# Substitutions in a minibinder against a flavin reductase-like protein

The surface this binder covers is built from a short helix and the loop that follows it, a neighbouring patch of strands and loops, and a segment near the target's C-terminus. It belongs to a flavin reductase-like domain-containing protein from Rhodobacterales.

Target sequence: MSEQDQRALRDAFGRFATGVTVVTTREASGAPRGFTANSFSSVSLNPPLVLICIGNNAHSAPAFRAAPHFAINILTAAQQQTARLFASHSDEKFALTDWTSGAHDVPLLPGALATLVCAQHKLVEAGDHVILIGEVLQTDISDGPALGYHRGKFIEIPR

Starting minibinder, 63 residues: MKITSIFTADQLSRAIRIAAERRRGGEHADADVNDYDKYYTDNELFQALNEAGAGDFYYSDNQ

Here is the predicted structure of the unmutated complex.
Amino acid sequence: MSEQDQRALRDAFGRFATGVTVVTTREASGAPRGFTANSFSSVSLNPPLVLICIGNNAHSAPAFRAAPHFAINILTAAQQQTARLFASHSDEKFALTDWTSGAHDVPLLPGALATLVCAQHKLVEAGDHVILIGEVLQTDISDGPALGYHRGKFIEIPR
Amino acid sequence: MKITSIFTADQLSRAIRIAAERRRGGEHADADVNDYDKYYTDNELFQALNEAGAGDFYYSDNQ
């Protein structure tokens, strides 16, 4: 696929407005890891399944492939800079962010619109990404305007 | 937290140059990274940072 074709595909994808998540886990060492993603989807209610897609070359991909548990933190509009931080290669992601340990020792981001603590259910190889399917073990929800992403821009989605 | 605490000055200088080129001709391409918000929004710089490969956002490196 040419660079021109890839650019056109990304532009088409960008027409689909999404929410924004930060996905978090721990390495085997105990070190917290996380990345920003807008590829979240609900999959099933029974069993309760969700998915997120991770680029094979993402710095945190090995941690998520190996982790038995992870959390999806659905962000509020107030967390726009947190989304930028977790999309970066910063070594200071968790130093610059308020976070706590949740169930199964997964990192959680306080102030998120929702958190989903998940068990890794299945990994599906899909071209240059892997689909991480999780079984939802625990949820927490709150209120507020959601953080959205549309055509390369973070936006506020009113409550 | 500000974008200047997330990305390095070198990354931001490069992002400013890319963002300026997106605006048709490089206007303010040499803007000081500490004054970026006089000329560019956080969204413009973030899009440019992803184009330059400074992050792992799912669809961002496709711009």

All structures and effects here are computed, so each verdict reflects a prediction and not an experiment. Every variant is made from, and compared with, the best design so far, which I call the template.

## The N-terminal loop and helix 2 against the target helix

I6V, in the binder's N-terminal loop, sharply reduces predicted binding. In the template, I6 lies against target R84 and L85, whereas the valine variant has no reliably modelled binding mode. Valine keeps the branching but is one carbon smaller, which suggests that this contact needs isoleucine's full reach.

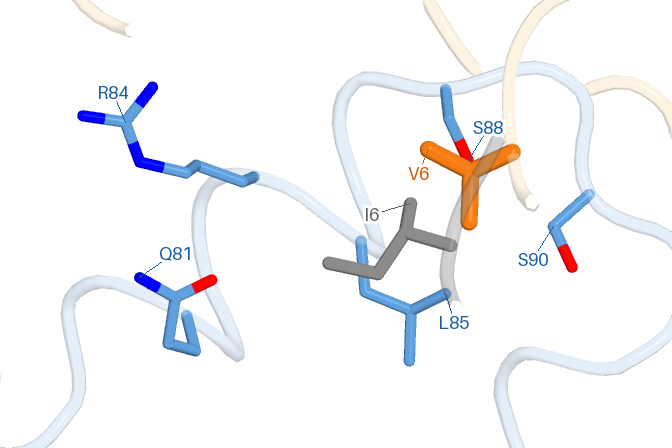
I6V beside target R84, L85 and S88, with the old side chain in gray, the new one in orange and target residues in blue. Each close-up shows one of several predicted models, with close polar atoms joined by dashes; the description keeps to bonds found in a majority of the models.

I6K, at the same position, is predicted to bind far worse. The packing against target R84 and L85 again gives way to an uncertain placement. Lysine has plenty of length, but it probably suffers from bringing a positive charge next to an arginine and a leucine.

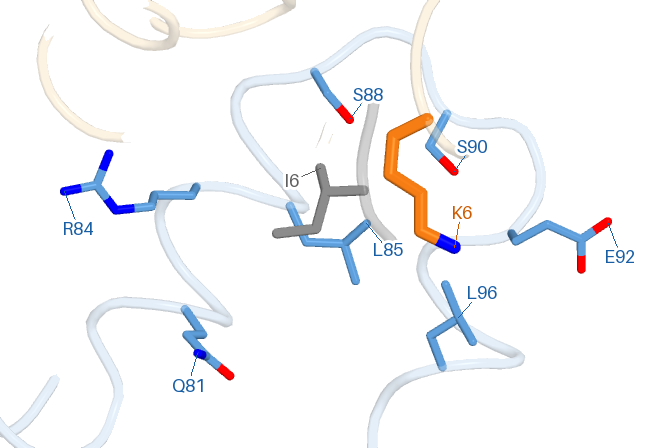
I6K with nearby target residues, including R84, L85, E92 and L96.

F46I, in the binder's second helix, has a strongly negative predicted effect. The template's ring touches target R84, A87 and F154, linking the target helix to the C-terminal segment. With isoleucine, the complex cannot be modelled with confidence. A shorter, branched side chain likely cannot span those surfaces as a flat ring does.

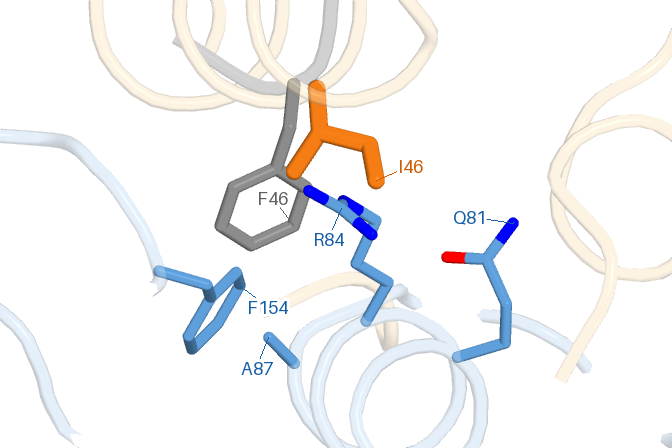
F46I laid onto the template's pose, with target Q81, R84, A87 and F154.

## The C-terminal loop around target A87

With F57D, in the binder's C-terminal loop, predicted affinity decreases. F57 nestles among target T36, A37, N38, A87 and Y149, and the aspartate variant has no dependable pose. These neighbours are all uncharged, so a carboxylate would presumably pay for shedding water while filling less of the space.

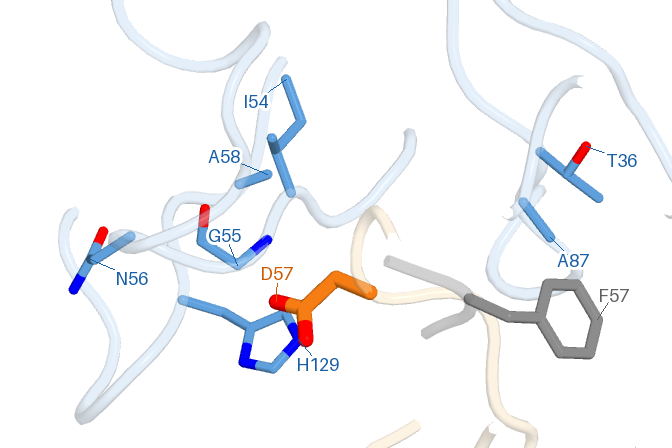
F57D with target residues including T36, A58, A87 and H129.

G55V, two residues earlier in the loop, greatly improves predicted binding. Glycine only grazes target A87, S88 and H89, while valine rests against A87. Elsewhere, binder M1 gains contact with target Q81, and binder Q47 with target G152. Valine plausibly helps both by covering a small nonpolar spot and by restraining a flexible loop. G55V joins the template.

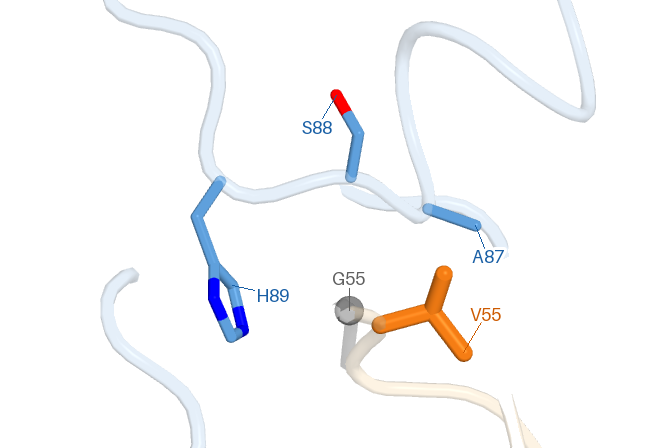
G55V next to target A87, S88 and H89.

## The rim from target Q81 to L96

For I3R, back in the N-terminal loop, predicted affinity drops steeply. I3 makes only glancing contact with target Q81 and R84, yet the arginine variant cannot be placed reliably. Repulsion from R84 or a change in the loop's shape could be responsible, but such light contacts do not settle it.

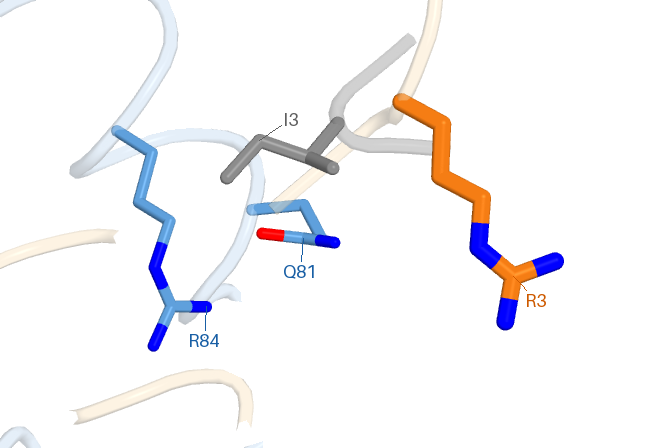
I3R superimposed on the template's pose, near target Q81 and R84.

S5D, in the same loop, is predicted to bind better. Serine and aspartate both just skim target L96, and the only contact gained is between binder M1 and L96. An effect on loop conformation is possible, though the contacts at position 5 offer no explanation. The template now carries S5D and G55V.

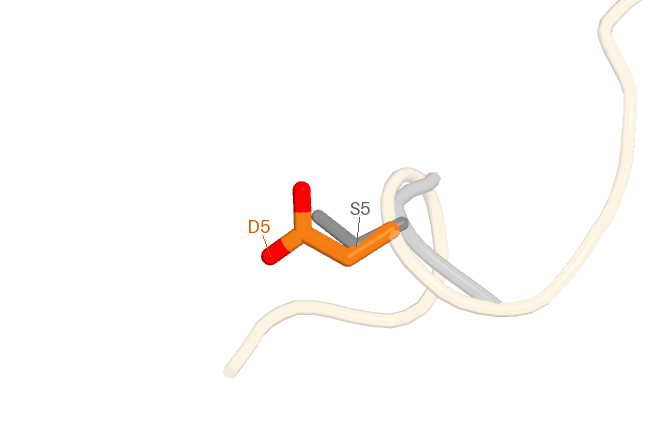
S5D, with no target residue close enough to be drawn.

F7L, a little further along, reduces predicted binding by a large margin. Phenylalanine leans on target S88, while leucine finds no stable partner. Binder M1 also loses target L96, V55 loses target A87, and Q47 loses a hydrogen bond to the backbone of target G152. New packing of binder I6 on target Q81 and binder D56 on target H89 does not compensate. Such scattered changes suggest that the ring helps seat the whole binder.

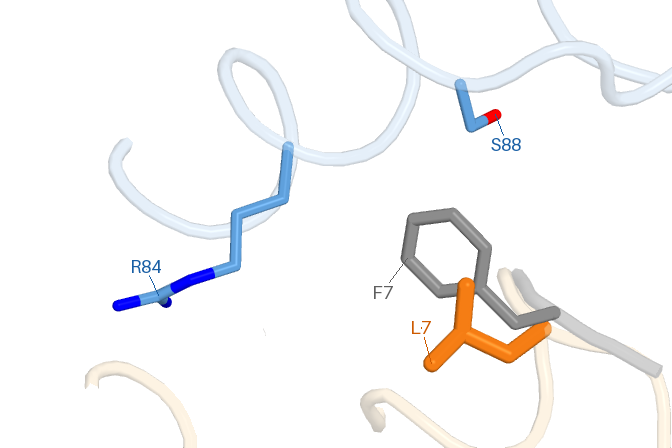
F7L alongside target R84 and S88.

The predicted effect of G53N, in the loop after helix 2, is negative. Either residue merely brushes target H89, so the contacts do not account for it. Glycine may allow a backbone turn that is harder to make with a side chain.

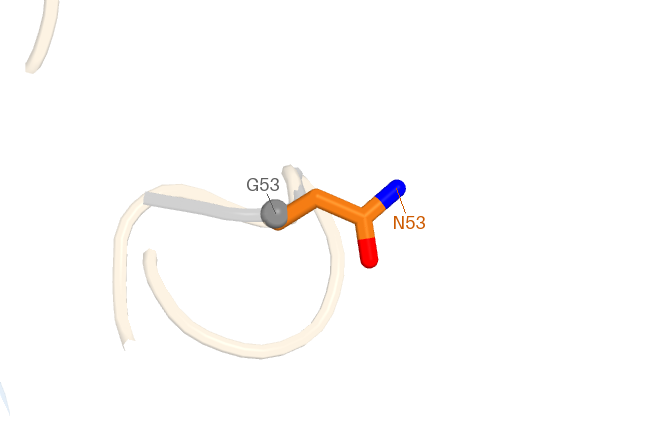
G53N, shown without target residues because none lies close enough.

With I3L in the N-terminal loop, predicted affinity increases. Leucine stays at the fringe of target Q81 and R84, as isoleucine does, while binder M1 gains a backbone hydrogen bond to Q81 and gives up target L96. Moving the branch point away from the backbone may let the terminus settle differently, without the charge that arginine brings. I3L is carried forward.

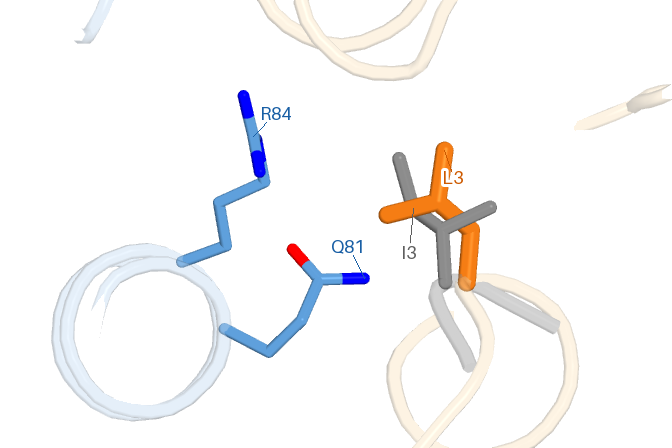
I3L near target Q81 and R84.

M1V, at the very start of the binder, is predicted to bind worse. The backbone hydrogen bond to target Q81 survives, but methionine's packing against Q81 and L85 disappears. Valine seems too short to reach that face of the target helix.

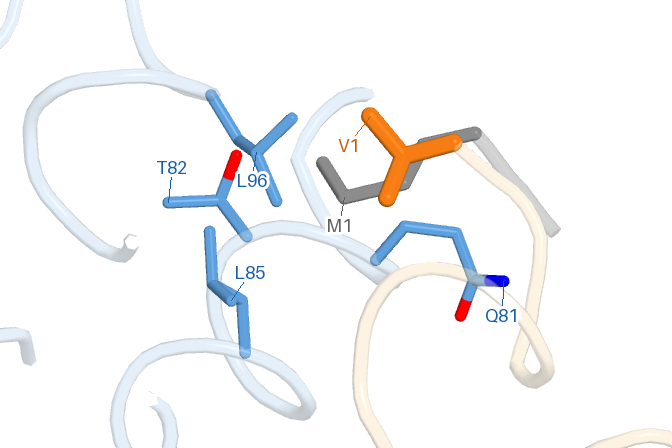
M1V with target Q81, T82, L85 and L96.

## The C-terminal loop and the wider interface

Y58P, in the C-terminal loop, leaves predicted binding essentially unchanged. Tyrosine's contact with target H129 is replaced by a backbone hydrogen bond from proline to target Y149. Binder S60 gains a hydrogen bond to target D11 and contact with target R151. In exchange, binder Q47 loses its bond to target G152, and binder D56 loses its contacts with target A58 and H59. The gains and losses appear to cancel, and the template keeps tyrosine.

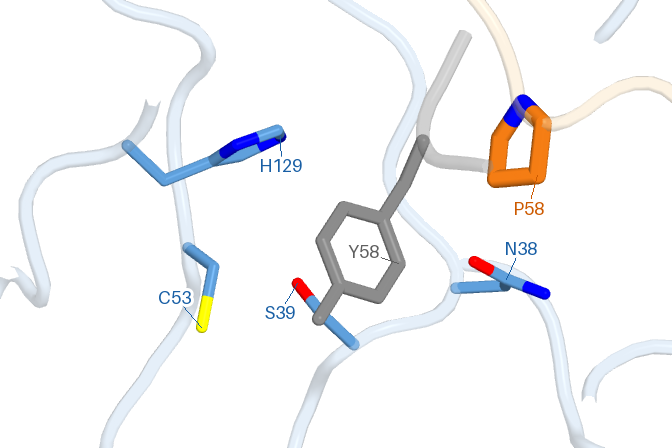
Y58P among target N38, S39, C53 and H129.

Combining I6T in the N-terminal loop, N43I in helix 2 and V55A in the C-terminal loop greatly decreases predicted affinity. No trustworthy pose remains. In the template, I6 covers target R84 and L85, and V55 covers target A87. Binder N43 lies against target K153 and hydrogen-bonds to R84 and the backbone of F154. Isoleucine's side chain cannot form those bonds, and the other two substitutions remove nonpolar surface. The earlier variants at position 6 make I6T a suspect, but this one cannot apportion the loss.

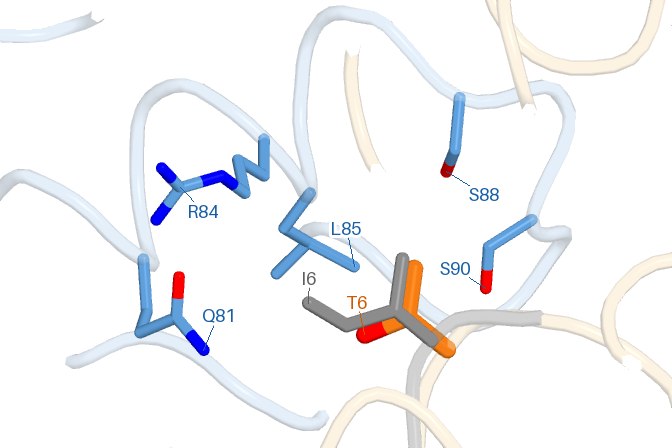
I6T overlaid on the template's pose, with target residues including R84, L85 and S88.

A31I, in a loop away from the interface, comes together with D56E and Y58P in the C-terminal loop, and predicted binding is improved. Neither residue at position 31 has a lasting contact with the target. E56 keeps aspartate's contact with target A58 and its backbone-to-backbone hydrogen bond with target A87. It loses the hydrogen bonds to target H89 and the H59 backbone, and lies against H89 instead.

Position 58 shifts from target H129 to Y149. Meanwhile, the backbone of binder A54 gains a hydrogen bond to target H89, and binder Q47 loses its bond to target G152. Y58P alone is neutral, so the benefit presumably involves D56E, A31I or an interplay among the substitutions. All three enter the template.

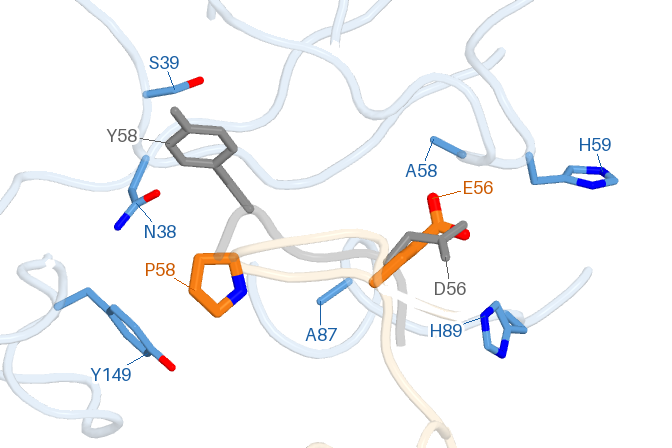
D56E and Y58P with target residues including A58, H59, A87, H89 and Y149.

Predicted binding is reduced by F57V, in the middle of that loop. In this template, the ring touches target T36, A37, N38, A87, Y149 and F154, and valine holds none of them steadily. Binder A54 loses its hydrogen bond to target H89 and binder Y59 leaves target R10, although Q47 picks up target K153. Taken with F57D, this suggests that the site needs bulk as well as nonpolar character.

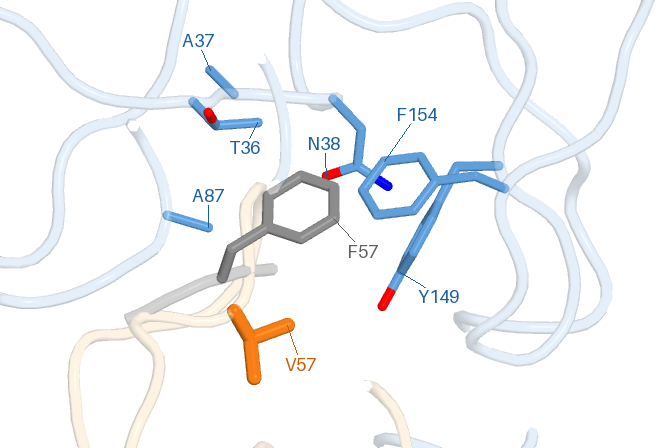
F57V surrounded by target T36, A37, N38, A87, Y149 and F154.

D61E, near the binder's C-terminus, has a roughly neutral predicted effect. Both acids form a salt bridge with target R10, and the flexible tail probably absorbs the extra methylene. The template retains aspartate.

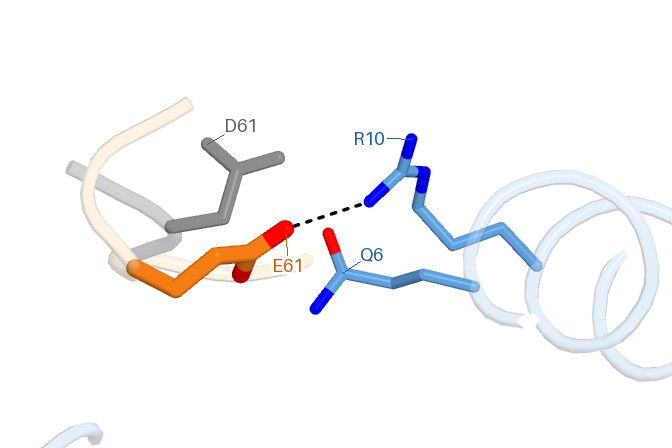
D61E beside target Q6 and R10.

## The interface as a whole

The best design carries I3L, S5D, A31I, G55V, D56E and Y58P. It is predicted to bind far better than the starting sequence, and its interface is modelled with confidence.

Final sequence: MKLTDIFTADQLSRAIRIAAERRRGGEHADIDVNDYDKYYTDNELFQALNEAGAVEFPYSDNQ

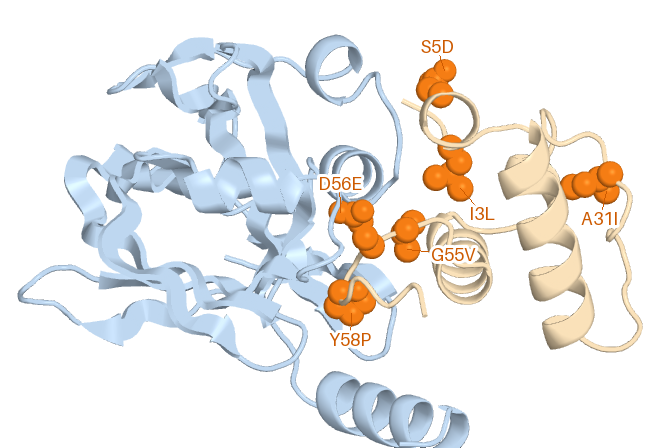
The whole final complex, with the target in pale blue, the binder in pale orange and side chains that differ from the start as orange spheres.

Along the target helix and its adjoining loop, the predictions favor substantial nonpolar side chains on the binder: methionine at 1, isoleucine at 6, and phenylalanine at 7 and 46. Binder D42 and N43 add hydrogen bonds to target Q81 and R84, though neither is tested alone. At the rim, leucine at 3, aspartate at 5 and glycine at 53 are preferred despite making little direct contact.

In the binder's C-terminal loop, the predictions favor valine at 55 over target A87 and a large aromatic ring at 57 against the strands. Glutamate at 56 and proline at 58 are favored as part of a set with I31, and either acid at 61 can pair with target R10. The changes to avoid, as modelled, are smaller side chains at 1, 6, 7, 46 or 57, a positive charge at 3 or 6 near target R84, and a carboxylate in place of the ring at 57.